# Reshaping a minibinder against a LUD domain-containing protein

A tyrosine, with its broad aromatic ring, marked one end of a target strand that offered backbone hydrogen bonds to a partner. Beside it lay a helix bearing leucines and a methionine. This site belonged to a LUD domain-containing protein from Candidatus Marinimicrobia, and its partner was a 69-residue minibinder. Nothing was measured at the bench: every structure and effect described here came from computational prediction.

Target sequence: MASLTEQFIIEAEAVHSVVHAIRREALEETIRLLVENVAPEKIFRSTLGLRIDRSSLAKMEIGISTMLAGIADTGSLIVDLSSPDHLVSLLPTRHIAILHESNLYATLSEFLMSPAAPLRYTQITGPSKTADIEKILVYGAHGPVRLDIVLIQN

Starting binder: DRRRKRLAELAEAVNELIKKNFRDRPTVSTFEREDGKDYIVIFVDGEIVFRQEIDDRARPRHATLALDR

At the start, the binder's first strand paired with the target strand, joining binder T27, S29 and F31 to target T125, Q123 and Y121, respectively. The binder's first helix lay against target L108, S109, L112 and M113. Each trial made one or two swaps in the binder and was compared with the working design, the best one found up to that point.

## Trial 1: K19T and G46R

Together, K19T and G46R were expected to hurt binding. K19, in the binder's first helix, had rested on target T74, while loop residue G46 only grazed target A131, K135 and I136. Threonine shortened one side chain and arginine added bulk where there had been none. The variant could not be placed reliably, so neither swap could be singled out, and both were dropped.

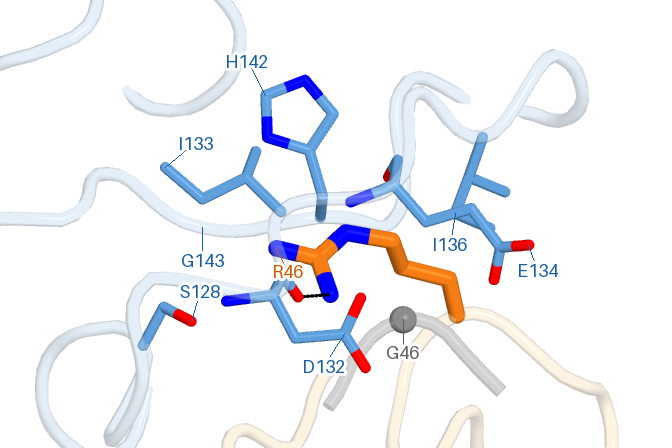
G46R near target S128, D132 and I136, with the old side chain in gray, the new one in orange and target residues in blue. These views use one predicted model apiece and draw its polar contacts as dashes; the text goes by what most predictions agree on, which may be fewer bonds.

## Trial 2: K19R

K19R alone was also expected to hurt. Arginine preserved the positive charge of the lysine that lay on target T74, yet no dependable complex emerged. Charge alone was apparently insufficient, and lysine's slimmer tip may have suited this spot better. K19 stayed.

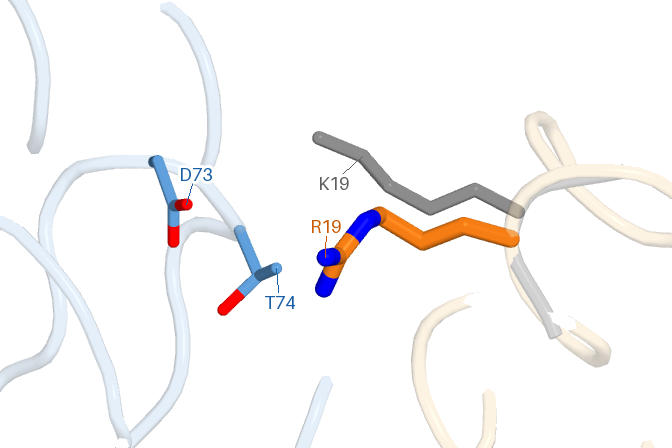
K19R beside target D73 and T74.

## Trial 3: E32K and R69K

The pair E32K and R69K was expected to make little difference. Position 32, on the binder's first strand, brushed target L81 and R120 with either charge, and lysine added only a glancing contact with target Y139. Position 69 had no lasting contact before or after. Nearby, binder T30 traded packing on target T122 for a hydrogen bond. The working design was unchanged.

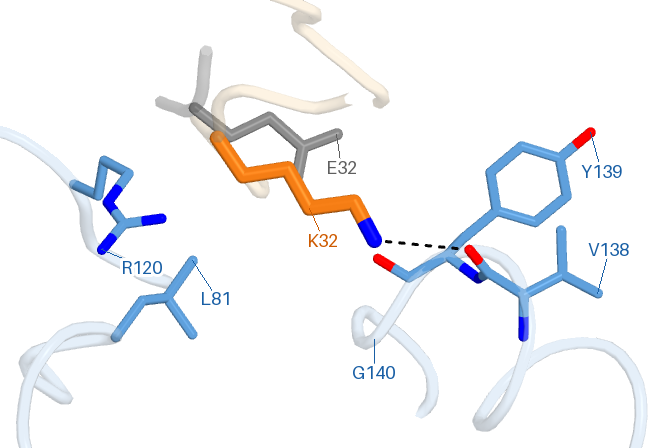
E32K near target L81, R120 and Y139.

## Trial 4: S29G and F43T

Combining S29G with F43T was expected to hurt. Binder S29 had bonded to target Q123 through both backbone and side chain, and F43, on the second strand, had covered target Y139 and A141. The variant had no trustworthy placement. Glycine may have loosened the paired strand, or threonine may have left the ring's patch uncovered. Neither was kept.

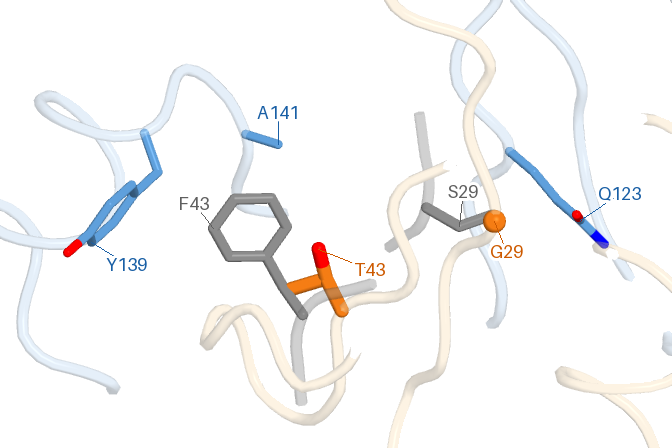
S29G and F43T laid onto the earlier design's pose, with target Q123, Y139 and A141.

## Trial 5: F43D and I48S

F43D and I48S were expected to weaken binding. Binder F43 and third-strand I48 had both leaned on target Y139, and with polar replacements the prediction settled on no clear complex. Removing two hydrophobic partners from one aromatic ring was a plausible cause, although damage to the binder's own sheet was also possible. The pair was discarded.

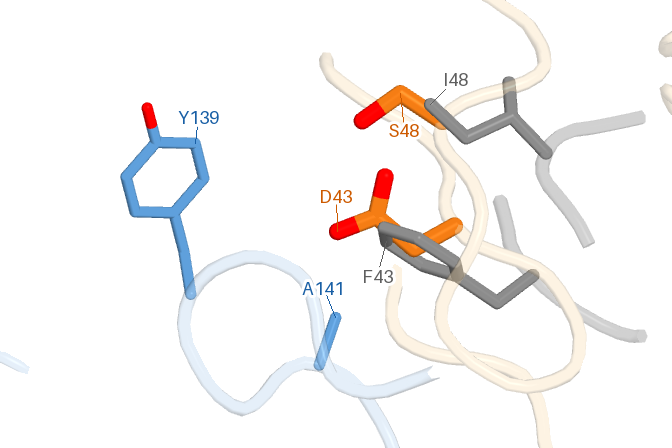
F43D and I48S beside target Y139 and A141.

## Trial 6: R4G and P26V

With R4G and P26V, binding was expected to suffer. R4, in the binder's first helix, had packed against target L112 and M113 and hydrogen-bonded to the L112 backbone. Binder P26 had nestled against target H16, G126 and P127. Glycine removed the long side chain and valine gave up proline's rigid ring. Either could explain why the binder's position became uncertain, and both original residues stayed.

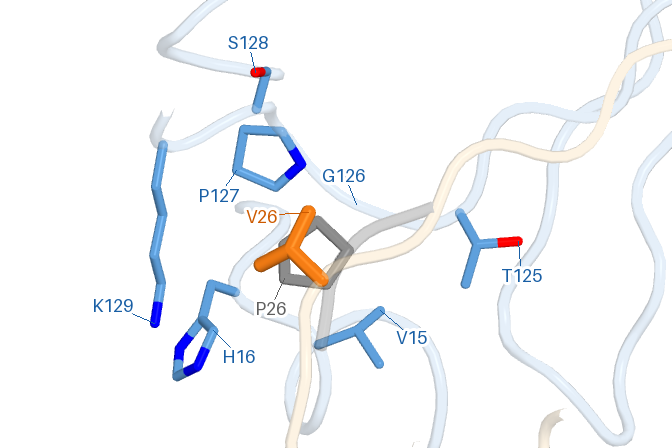
P26V among target H16, G126, P127 and neighboring residues.

## Trial 7: T27S and F31V

T27S and F31V were expected to help greatly. Both binder positions kept their backbone bonds, to target T125 and Y121 respectively. Valine still packed against Y121 and now also met target R120. Binder R3, R4 and L7 gained packing on target L119, while binder S29 lost its side-chain bond to target Q123.

A smaller, strand-favoring residue at 31 may have let the helix settle closer, though the swaps were not tested separately. Both entered the working design.

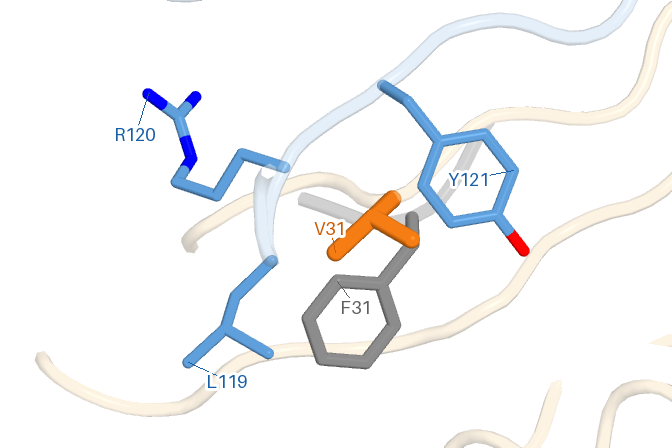
F31V against target L119, R120 and Y121.

## Trial 8: A11I and V14A

A11I with V14A was expected to hurt badly. Both residues of the binder helix had rested against target L108, and the variant yielded no reliable arrangement. Isoleucine may have crowded a space that fitted alanine, while trimming valine may have left a gap. Adding bulk at one position evidently did not offset removing it at the other, and the pair was rejected.

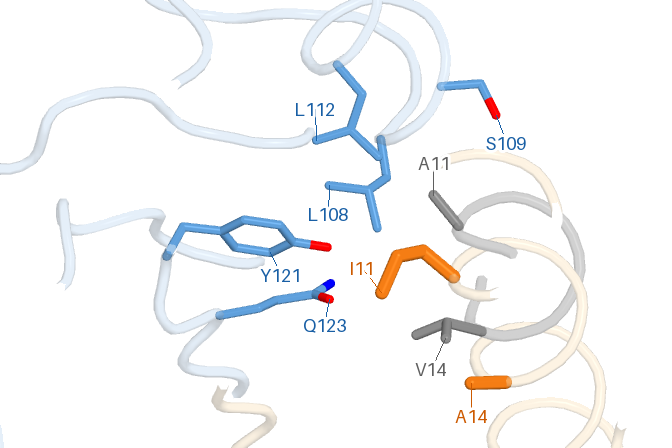
A11I and V14A near target L108, L112 and Q123.

## Trial 9: A8Q

A8Q was expected to hurt. Glutamine still touched target M113, as alanine had, but binder R4, one helical turn away, lost its packing on target L112 and L119. The longer side chain probably held the helix slightly off the surface. Alanine was retained.

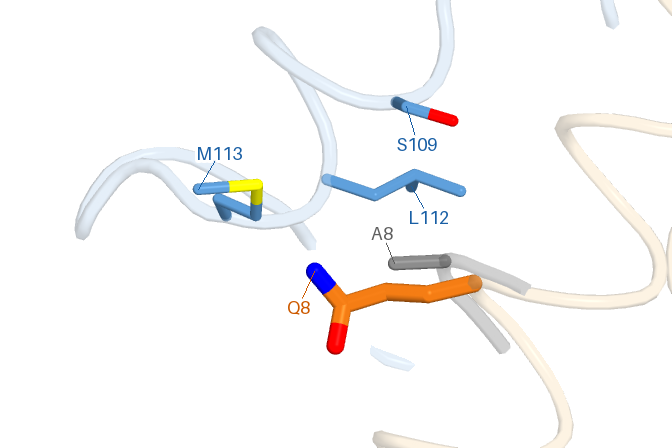
A8Q facing target S109, L112 and M113.

## Trial 10: L7F and K19H

A large loss of binding was expected from L7F and K19H. In the binder helix, L7 had fitted among target L112, L119 and Y121, whereas phenylalanine missed L119. Histidine only skimmed target D73 and T74, which lysine had pressed against. Binder R3 and R4 also lost packing, despite new contacts at binder A8 and E12. The rings may have seated the helix poorly, and neither was adopted.

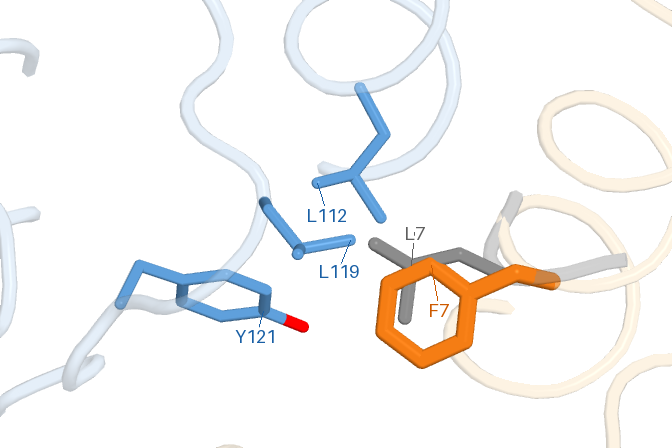
L7F among target L112, L119 and Y121.

## Trial 11: T30I

On its own, T30I was expected to hurt severely. T30, in the binder's paired strand, had hydrogen-bonded to target T122 and the Y121 backbone, and had also packed against T122. Isoleucine replaced the hydroxyl with extra hydrocarbon. With no credible complex to inspect, it was unclear whether lost bonds or the fit of this particular strand was responsible. The working design kept threonine.

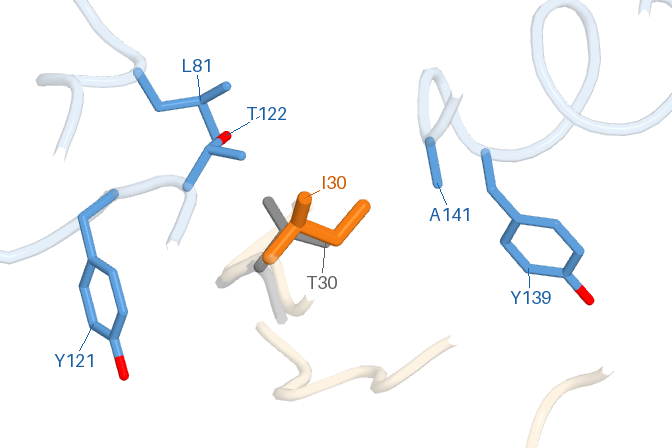
T30I near target L81, Y121 and T122.

## Trial 12: E32Y

E32Y was expected to help. Glutamate had barely reached target Y139, and tyrosine made similarly light contact with target L81 and R120. Elsewhere, binder D38 gained a salt bridge to target R120, though binder R33 also approached that like charge, and binder S29 and T30 lost packing. The benefit seemed indirect, perhaps reflecting tyrosine's preference for strands. The swap was carried forward.

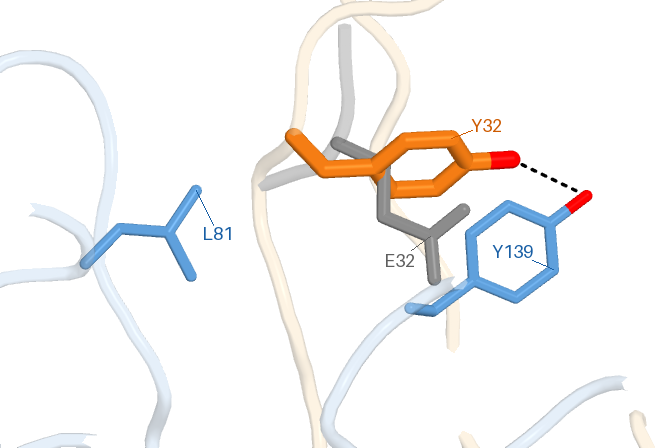
E32Y near target L81 and Y139.

## Trial 13: R3N and R25Y

R3N and R25Y together were expected to hurt. Before and after, binder position 3 just grazed target L119, and loop position 25 grazed target V15 and T125. Binder N15 lost a hydrogen bond to target D73 and binder I18 left target T74, while binder V28, S29 and F43 gained contacts. These mixed changes offered no clear explanation. Both arginines stayed.

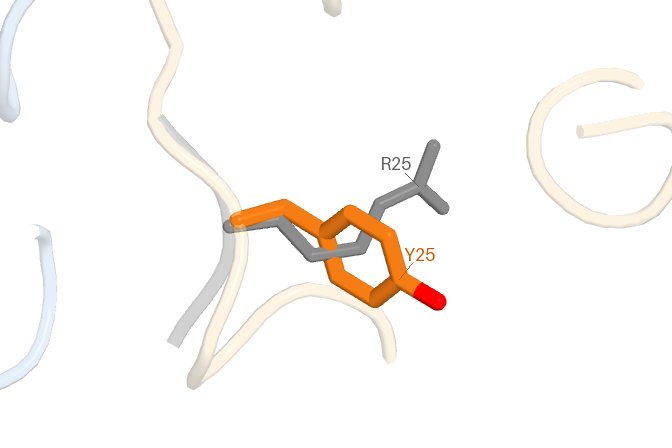
R25Y, with no target residue close enough to be drawn.

## Trial 14: R23P and D24G

The loop swaps R23P and D24G were expected to help. Proline gave up the salt bridge from binder R23 to target E11. Glycine, however, formed a backbone hydrogen bond to target H16, which aspartate had hardly touched. Contacts along the binder helix shifted too, with gains at A8 and E12 and losses at N15 and I18.

Rigid proline followed by flexible glycine may have shaped a better turn into the paired strand. Both joined the working design.

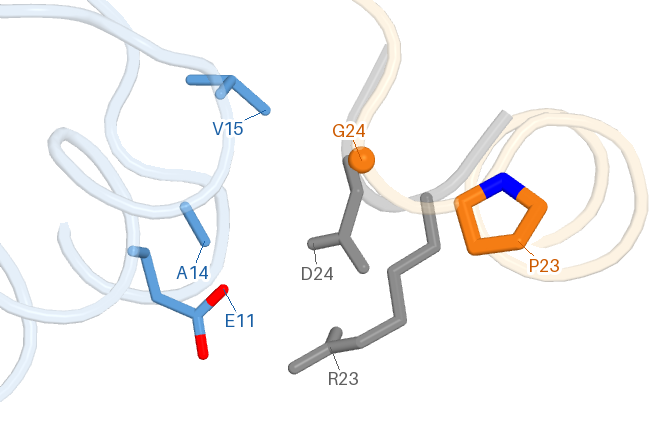
R23P and D24G near target E11, A14 and V15.

## Trial 15: S27K and D45A

S27K with D45A was expected to hurt. Lysine kept the backbone bond to target T125 and added packing there, while alanine lost the binder loop's faint contact with target S128. Two other hydrogen bonds disappeared, from binder K19 to target D73 and from binder G24 to target H16. Their loss may have outweighed the new packing, and the swaps were set aside.

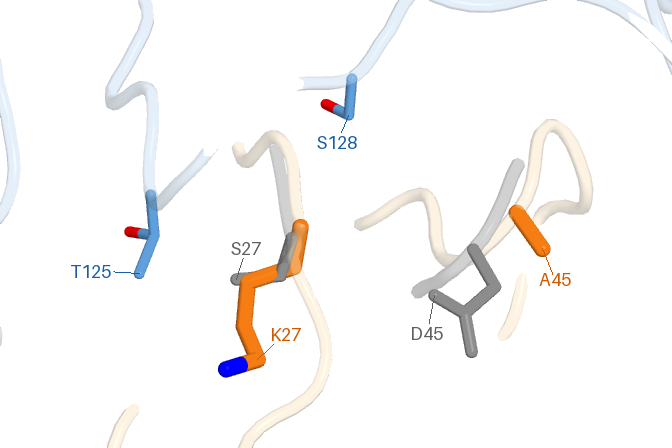
S27K and D45A beside target T125 and S128.

## Trial 16: R4Q and P26E

R4Q and P26E were expected to hurt substantially. Binder R4 had bonded to the backbones of target L112 and A117 and packed against L112, M113 and L119. Glutamine kept only the L112 bond. Glutamate at 26 touched target G126 but lost proline's contacts with target H16, P127 and S128. The binder shifted, probably because two separate anchors had weakened at once. Neither swap was kept.

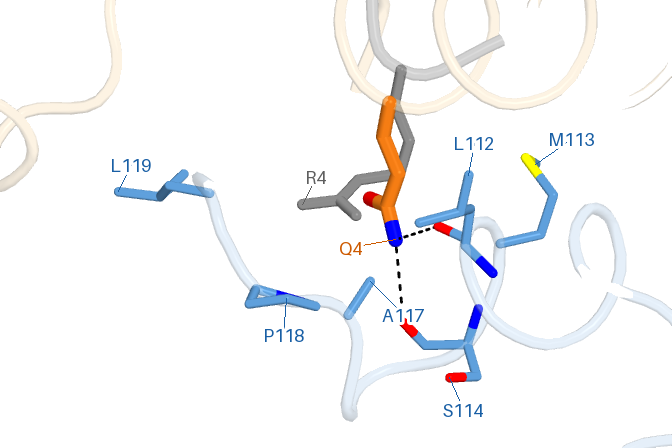
R4Q beside target L112, M113, A117 and L119.

## Trial 17: S29I and T30I

Paired, S29I and T30I were expected to help. Binder I29 preserved the backbone bond to target Q123 and added packing against it. I30 exchanged threonine's hydrogen bond to target T122 for hydrophobic contact with target L81. Binder R4 also reached target S114 and P115.

T30I alone had fared very poorly in trial 11. Its new neighbor may have accommodated it, but positions 23, 24 and 32 had also changed since then, so S29I could not take sole credit. Both swaps were kept.

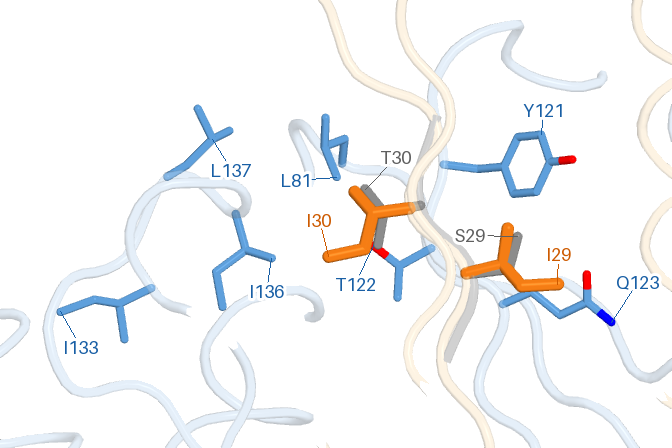
S29I and T30I near target L81, T122 and Q123.

## The resulting design

The design from trial 17 was the best overall, carrying R23P, D24G, T27S, S29I, T30I, F31V and E32Y. Its interface was confidently modelled, and it was predicted to bind far better than the starting design.

Final binder: DRRRKRLAELAEAVNELIKKNFPGRPSVIIVYREDGKDYIVIFVDGEIVFRQEIDDRARPRHATLALDR

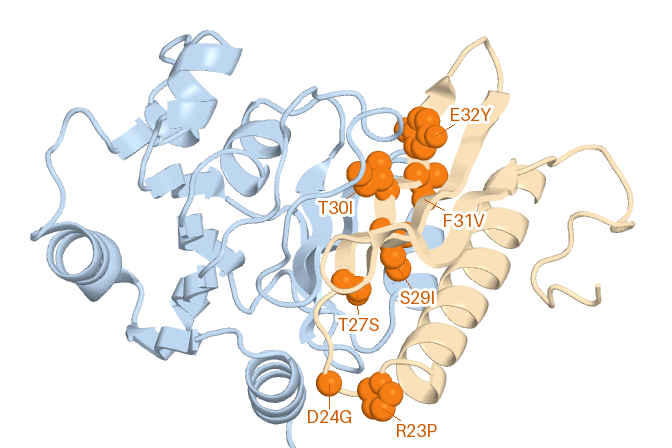
The final complex, with the target in pale blue, the binder in pale orange and side chains that differ from the start as orange spheres.

## What the target wanted

The predictions favored a binder strand paired through positions 27, 29 and 31 with target T125, Q123 and Y121. Serine suited 27 alongside a compact valine at 31, and isoleucines suited 29 and 30 when introduced together. A proline-glycine turn and P26 led into this strand near target H16, while Y32 and the salt bridge from binder D38 to target R120 accompanied its far end.

On the binder helix, the predictions favored long R4 for reaching target backbone groups, L7 for packing on target L112 and L119, and small alanines at 8 and 11 against the target helix. Lysine at 19, beside target D73 and T74, was preferred in every comparison.

The changes to avoid, by the same predictions, were added bulk at binder positions 7, 8 and 11, replacement of R4, K19 or P26, glycine at 29, and polar residues in place of F43 and I48. Many were tested only in pairs, so those warnings applied most firmly to the combinations tried.